# Mutating a minibinder against a (2Fe-2S) ferredoxin

The target is a (2Fe-2S) ferredoxin from Pseudomonadota.

Target sequence: MVVETTINPDGTDTMPHITFIDFEGTQRTVDANVGDTLMEAATSNDIPGIDADCGGACACATCHVYIDSNWQDEVGAAEDLETEMLEVAEEVKSNSRLSCQVVVTDSMDGLVVTTPESQY

Starting binder: GREREVRRRIREFKRRMLRIFRLMLENGTAKFFLEKYGSEEAFYRELIKMNFRIFRRKFLRRFGVDVELQ

Predicted structure:
Amino acid sequence: MVVETTINPDGTDTMPHITFIDFEGTQRTVDANVGDTLMEAATSNDIPGIDADCGGACACATCHVYIDSNWQDEVGAAEDLETEMLEVAEEVKSNSRLSCQVVVTDSMDGLVVTTPESQY
Amino acid sequence: GREREVRRRIREFKRRMLRIFRLMLENGTAKFFLEKYGSEEAFYRELIKMNFRIFRRKFLRRFGVDVELQ
């Protein structure tokens, strides 16, 4: 009999729930691991709308998402390399981030993120 | 004119890619790519290629003219 020791002992009971809203308004909520990126949470759960061509190395702009206005202070702003790469992204807005550069924290339970219509 | 605007935007894209490249070298995020591609020059070419697709599509949509890297 397999015991449920596969439950993550560190942060096992506190996985942030993150909601991804696509351009048509469809909401999908996933359980994220603290320490993963938003991109990893999305791709691991088959969330559409994030191509992530470079695999999250901030060498492309195809993991672009919009952070809900209620969450911008918690998530923080893009800096340095991400700021430059964001200018390459399609339909950049003031709440744009590259999801590979947002690390999930305990405080992000309930985070809402919108994916653009296209990364191209 | 429009031809002048095209050349300006291409220069702007290339300058941005160079800034990104330099930042990646400075902050250590280029290490994986340098090992993968074997040189700074090879990595820089791949960085441009990866991002040129977005630039090209935005440009085609805006101006109706397809562009190529030189």

All structures and binding effects described here come from computation, not measurement.

## Step 1: R16D + M50R + K58E

Binder R16 forms a salt bridge with target E84 and rests against E87. Binder M50 grazes target C54 and A59, while K58 hydrogen-bonds to the target backbone at V88 and A89 and lies against E90.

With these mutations in place, the binder is predicted to bind far worse than the starting design. No reliable bound structure emerges. Two charge reversals beside target glutamates probably cause repulsion, though M50R may contribute too.

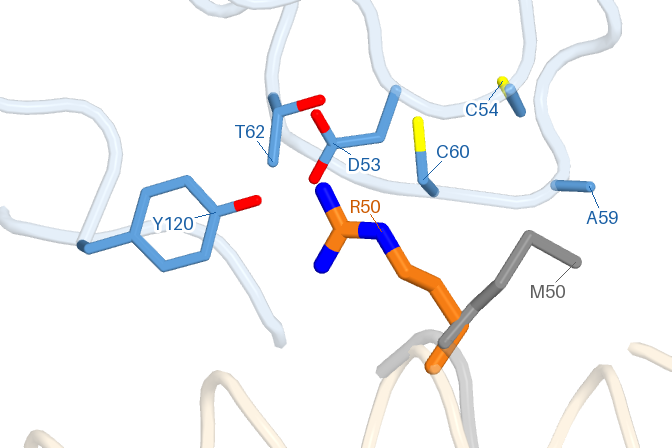
M50R, laid onto the earlier design's pose near target C54, A59 and C60, with the old side chain gray, the new one orange and target residues blue. Here and below, any dashes link polar atoms that lie close in one sampled model; the description keeps to bonds found in a majority of the models.

## Step 2: L47F + R57E + K58E

Binder L47 sits against target A59, R57 against target Y120, and K58 binds the target backbone beside E90.

The variant shows greatly reduced predicted binding and has no dependable pose. Both steps so far include K58E, suggesting that an acid suits this acidic neighbourhood poorly, but neither isolates it.

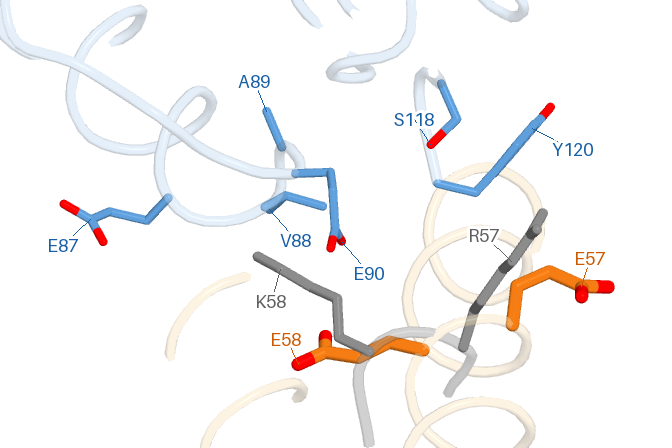
K58E and R57E near target V88, A89, E90 and Y120.

## Step 3: M17I + R19M + R53Q

Binder M17 brushes target V88. Binder R19 lies along target E84 and pairs with its charge, while R53 forms a salt bridge with target D53 and touches Y120.

The predicted effect on binding is a probable wash, so the starting design stays. Both salt bridges vanish, but binder I17, M19 and Q53 still touch V88, E84 and Y120 respectively, and binder L23 now reaches E84. These salt bridges seem dispensable when the surrounding packing survives.

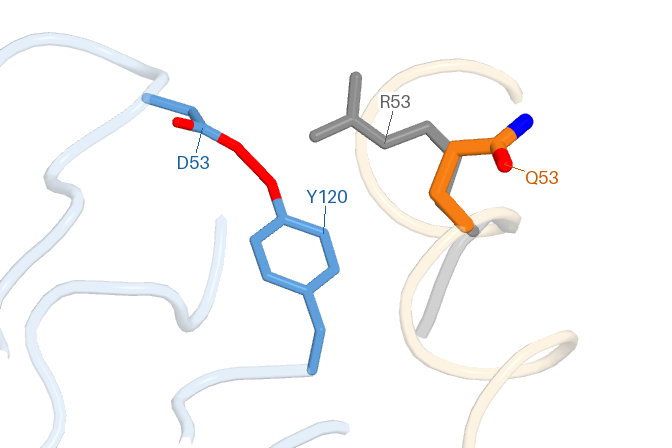
R53Q beside target D53 and Y120.

## Step 4: R19Q + L47F + R53Q

Binder R19, L47 and R53 change together, altering the side chains that meet target E84, A59, and D53 with Y120, respectively.

In the model, this combination appears to compromise binding. Binder Q19 hydrogen-bonds to E84, but Q53 has no stable partner. Binder F47 touches both A59 and M85, while binder N51 trades target M85 for C60. Since R53Q was tolerated in step 3, the bulkier F47 or reduced packing at position 19 is a likelier cause.

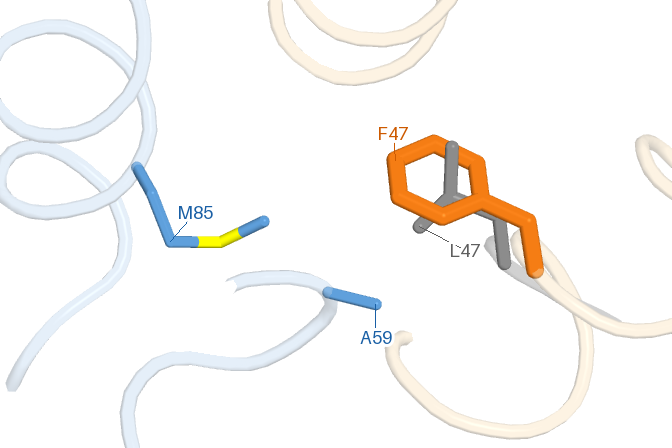
L47F beside target A59 and M85.

## Step 5: R19A + M50I + R61Y

Binder R19 and R61 form salt bridges with target E84 and E90, respectively, and M50 lightly contacts target C54 and A59.

With these changes, the binder is expected to bind much more weakly, and it cannot be placed reliably. Alanine preserves little of the arginine's packing, and tyrosine cannot replace a charge pair. Either loss, or the branching of I50, could matter.

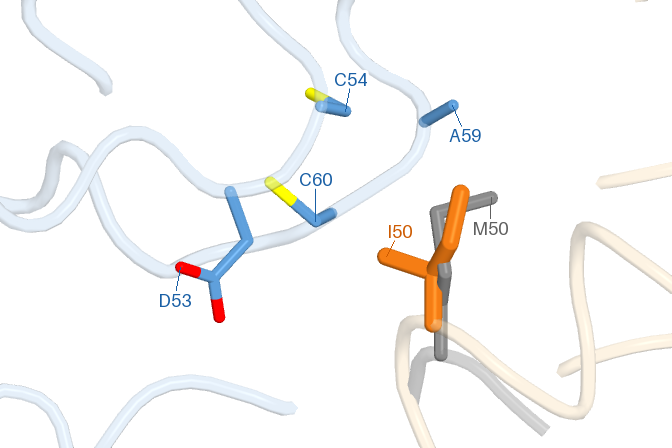
M50I near target D53, C54, A59 and C60.

## Step 6: R19N + L23W + L47V

Binder R19 pairs with target E84, L23 leans on target L81, and L47 covers target A59.

This variant shows a steep fall in computed binding, with no trustworthy pose. Tryptophan may crowd L81, while the shorter asparagine and valine may fall short of their partners.

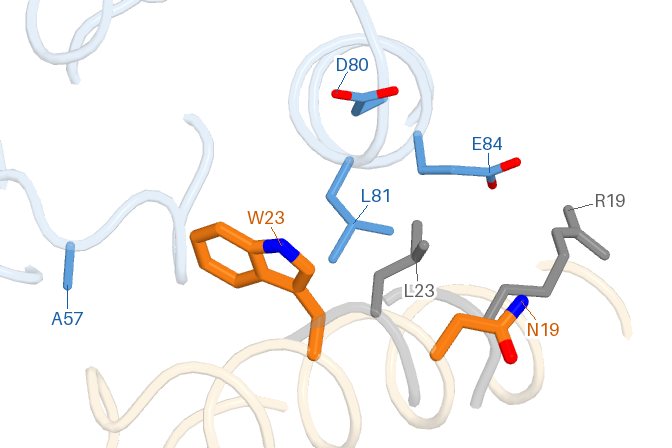
L23W and R19N near target D80, L81 and E84.

## Step 7: L47V + N51L + R53V

Binder L47 touches target A59, and N51 hydrogen-bonds to the backbone of that alanine while contacting M85 and V88. Binder R53 meets target D53 and Y120.

The forecast is a probable severe impairment, and the bound arrangement is uncertain. Leucine's side chain cannot make the asparagine's hydrogen bond, and two new valines may also weaken the binder's third helix.

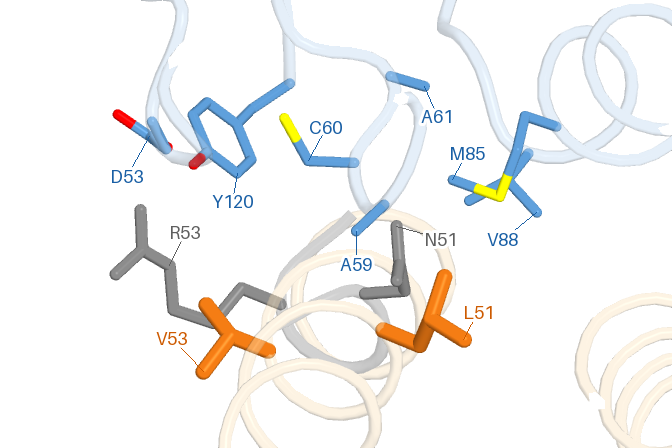
N51L and R53V near target D53, A59, M85, V88 and Y120.

## Step 8: R16K + M17R + M50I

Binder R16 engages target E84 and E87. Binder M17 just reaches target V88, and M50 just reaches C54 and A59.

By the calculation, these mutations appear to undermine binding badly, leaving no credible pose. Added positive charge is therefore no guarantee on this acidic target. R17 may be poorly suited beside nonpolar V88, and M50I also appeared in step 5, but the cause remains unresolved.

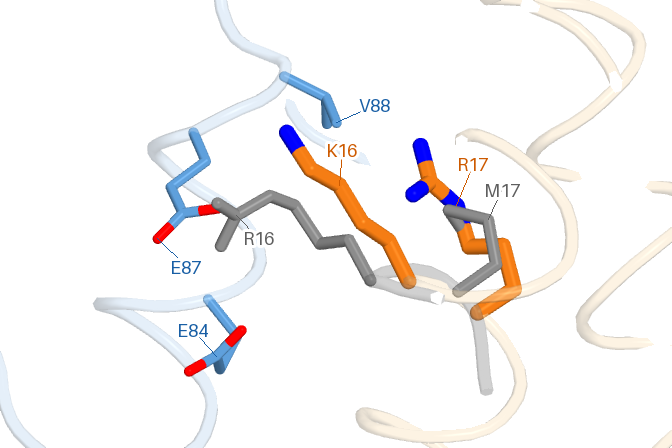
R16K and M17R near target E84, E87 and V88.

## Step 9: R57H + F59I + V67I

Binder R57 rests on target Y120. Binder F59, in the third helix, and V67, in a loop, make no lasting target contact.

With this set in place, the binder is predicted to bind better, and it becomes the best design so far. Binder H57 keeps the Y120 contact, neither isoleucine settles against the target, and binder K58 gains a hydrogen bond to the backbone of target E87. The histidine ring may suit the tyrosine, or the isoleucines may adjust the binder's fold. All three mutations carry forward.

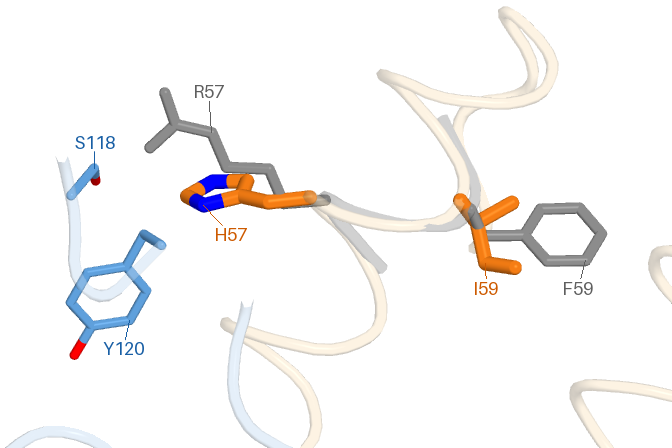
R57H and F59I, with target S118 and Y120.

## Step 10: L23M + M24I + R61H

Binder L23 touches target L81, and M24 spans target A59 and L81. Binder R61 pairs with target E90 and now also hydrogen-bonds to the Y120 backbone.

The variant shows reduced predicted binding relative to the step 9 design. Binder M23 and I24 keep their partners, and M23 adds target D80, but H61 loses steady contact. The likeliest reason is that histidine lacks arginine's reach and dependable charge.

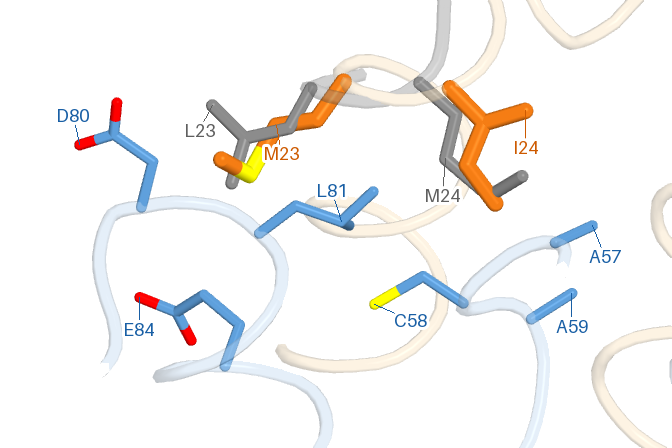
M24I and L23M near target A59, D80 and L81.

## Step 11: M17V + F33I + N51D

Binder M17 skims target V88, and F33 covers target A57 and A59. Binder N51 hydrogen-bonds to the A59 backbone beside M85 and V88.

The modelled result is a probable large loss of binding, without a well-defined complex. Aspartate lacks asparagine's side-chain hydrogen-bond donor and would put a charge among nonpolar residues. Losing the F33 ring may add to the cost.

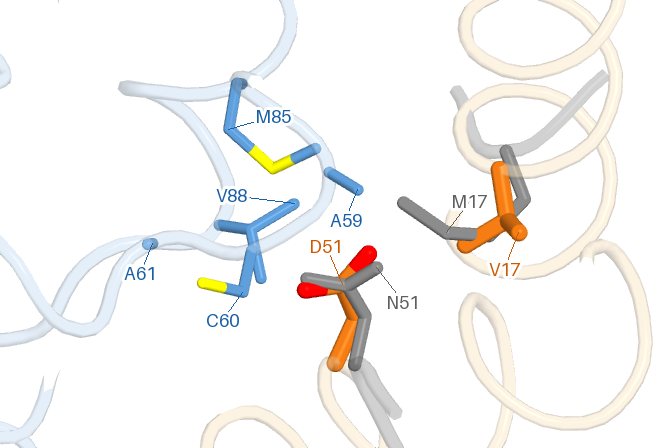
N51D and M17V near target A59, M85 and V88.

## Step 12: F33K + R53M + I54L

Binder F33 lies over target A57 and A59, R53 now contacts only target Y120, and I54 nestles among target A61, T62, V88 and Y120.

According to the prediction, the trio appears to weaken binding sharply. Binder K33 only grazes target C54 and A57, and M53 only grazes Y120. Binder L54 keeps V88 and Y120 but exchanges A61 and T62 for A89. Together, the changes seem to loosen the grip on the target's cysteine-rich loop.

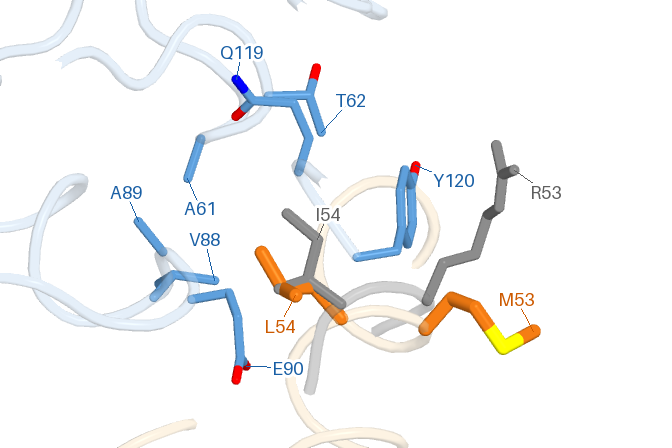
I54L and R53M near target A61, T62, V88, A89 and Y120.

## Step 13: R19P + I20L + T29N

Binder R19 pairs with target E84, I20 fits against target L81, E84 and M85, and T29 makes slight contact with L81.

With these substitutions, the binder is expected to bind far worse, and its placement is unreliable. Proline probably disrupts the first helix, which would obscure any effect of the other two mutations.

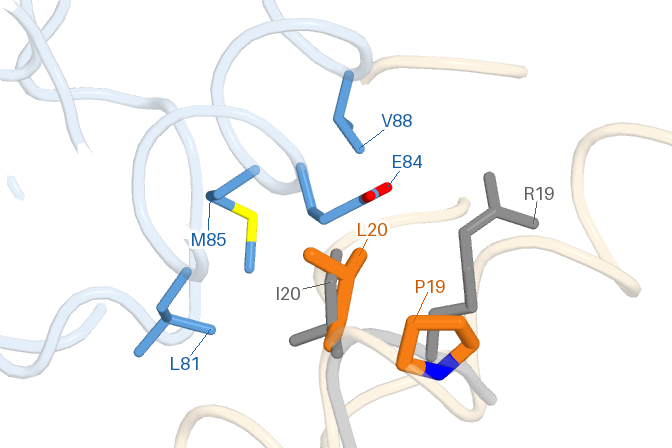
I20L and R19P, laid onto the earlier design's pose near target L81, E84 and M85.

## Step 14: M17D + F33L + L47A

Binder M17 sits at the edge of target V88, F33 meets target A57 and A59, and L47 also meets A59.

The variant shows much poorer computed binding and no convincing pose. Shrinking both side chains around A59 probably leaves a gap, while D17 brings an acid toward an already acidic target helix.

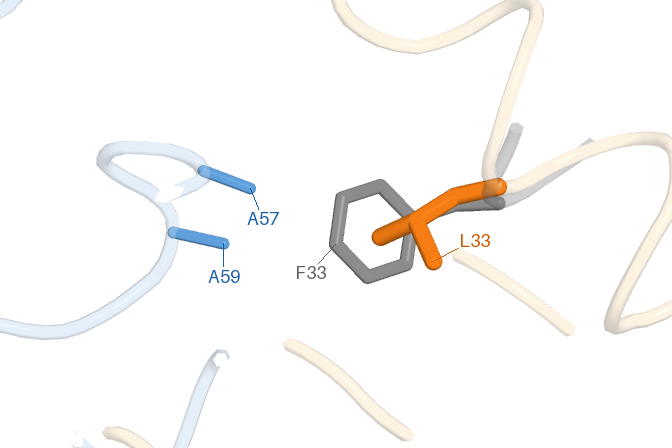
F33L, laid onto the earlier design's pose beside target A57 and A59.

## Step 15: F33L + L47D + N51S

Binder F33, L47 and N51 all converge on target A59. F33 also touches target A57, and N51 touches M85 and V88.

The prediction is a probable major impairment. Binder L33 only brushes A57, D47 puts a charge against A59, and S51 retains just V88, losing the backbone hydrogen bond. Binder I54 also loses target T62. New contacts from binder F43 to A59, and from M50 to target D53 and C54, apparently do not compensate.

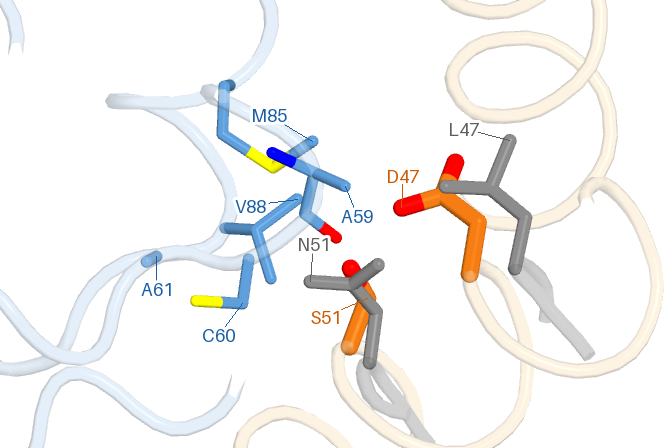
N51S and L47D near target A59, M85 and V88.

## Step 16: N27K + L34I + I48Y

Binder N27 lightly touches target L81, while L34 and I48 have no consistent target partner.

In the model, these mutations appear to boost binding, and the variant replaces the step 9 design as the best design so far. Binder K27 forms a salt bridge with target D80 and lies against L81, while I34 and Y48 still make no steady contact. Binder M50 settles against target C54 and C60, although F33 loses A59. The lysine offers the most direct explanation, but indirect effects of the other two cannot be excluded.

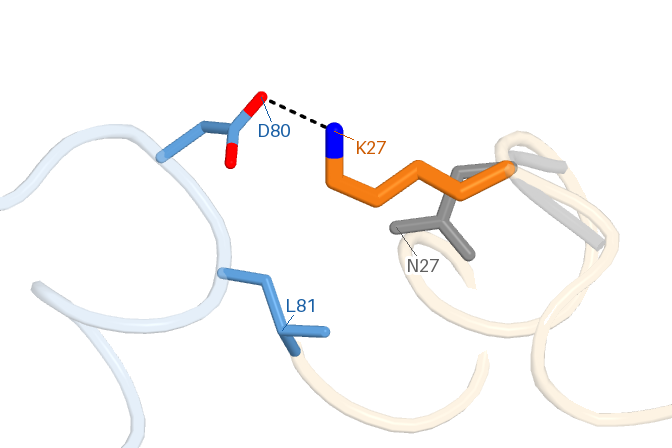
N27K beside target D80 and L81.

## Step 17: K27E + R53H + K58T

Binder K27 engages target D80 and L81, R53 rests on target Y120, and K58 hydrogen-bonds to the target backbone at E87, V88 and A89.

With these replacements, the binder is predicted to bind far worse than the step 16 design. Binder E27 keeps L81 but loses the salt bridge, and H53 hardly reaches Y120. Binder T58 hydrogen-bonds to E90 in place of the backbone. Both lysines probably supply reach and charge that their replacements lack.

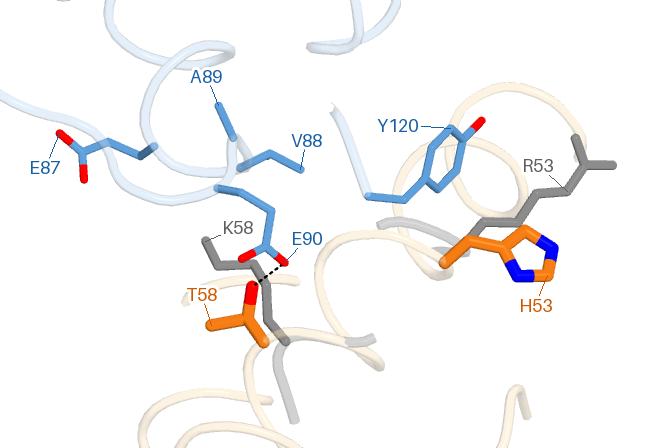
K58T and R53H near target E87, V88, A89, E90 and Y120.

## Step 18: R19S + F33G + M50F

Binder R19 pairs with target E84, F33 covers target A57, and M50 lies against target C54 and C60.

The variant shows a large drop in expected binding. Binder S19 scarcely reaches E84, and G33 loses contact. Binder F50 keeps both cysteines and adds target D53, binder F43 reaches A59, and N51 gains a hydrogen bond to the target A61 backbone. The lost packing at positions 19 and 33, or a helix loosened by glycine, probably outweighs these gains.

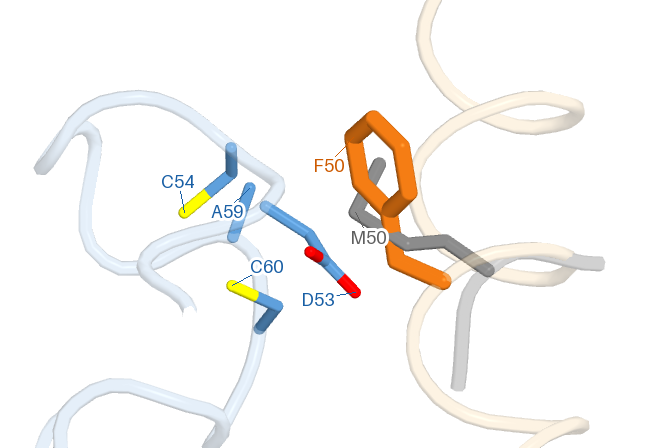
M50F near target D53, C54, A59 and C60.

## What this target wants from a binder

The best design overall comes from step 16 and carries N27K + L34I + I48Y + R57H + F59I + V67I. It is predicted to bind far better than the starting design, with a confidently modelled interface.

Final binder: GREREVRRRIREFKRRMLRIFRLMLEKGTAKFFIEKYGSEEAFYRELYKMNFRIFRHKILRRFGVDIELQ

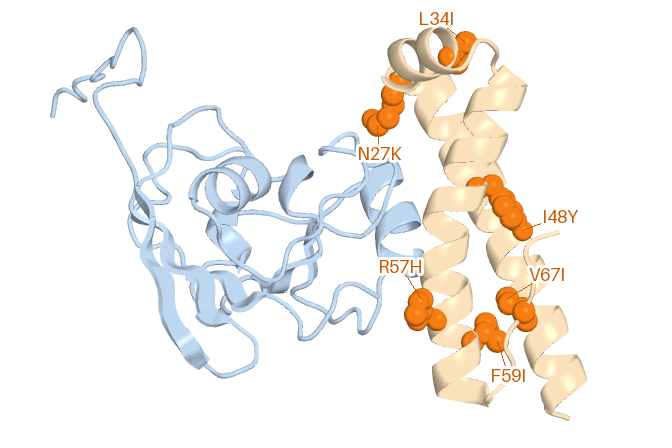
The final complex, with the target pale blue, the binder pale orange and side chains that differ from the start as orange spheres.

The predictions favor nonpolar packing bordered by long, basic side chains, although no mutation was tested alone. Along the target's acidic helix, binder F13, I20, L23 and M24 cover L81, M85 and V88, while R16 and R19 pair with E84, and K27 with D80. Position 19 may need length more than charge, since only the variant with methionine there held level.

At the target's cysteine-rich loop, the predictions favor the ring of binder F33 over A57, leucine at 47 against A59, methionine at 50 against C54 and C60, and isoleucine at 54 reaching A61 and T62. Binder N51 supplies a neutral hydrogen bond to the A59 backbone.

Beyond the target helix, binder K58 binds the backbone from E87 to A89, and R61 pairs with E90. Binder R53 and H57 rest on target Y120, though glutamine can be tolerated at 53.

The predictions disfavor acids facing the target's acidic patches, charges against A59, proline or glycine in the contacting helices, and shorter side chains at binder positions 19, 33, 47, 58 and 61.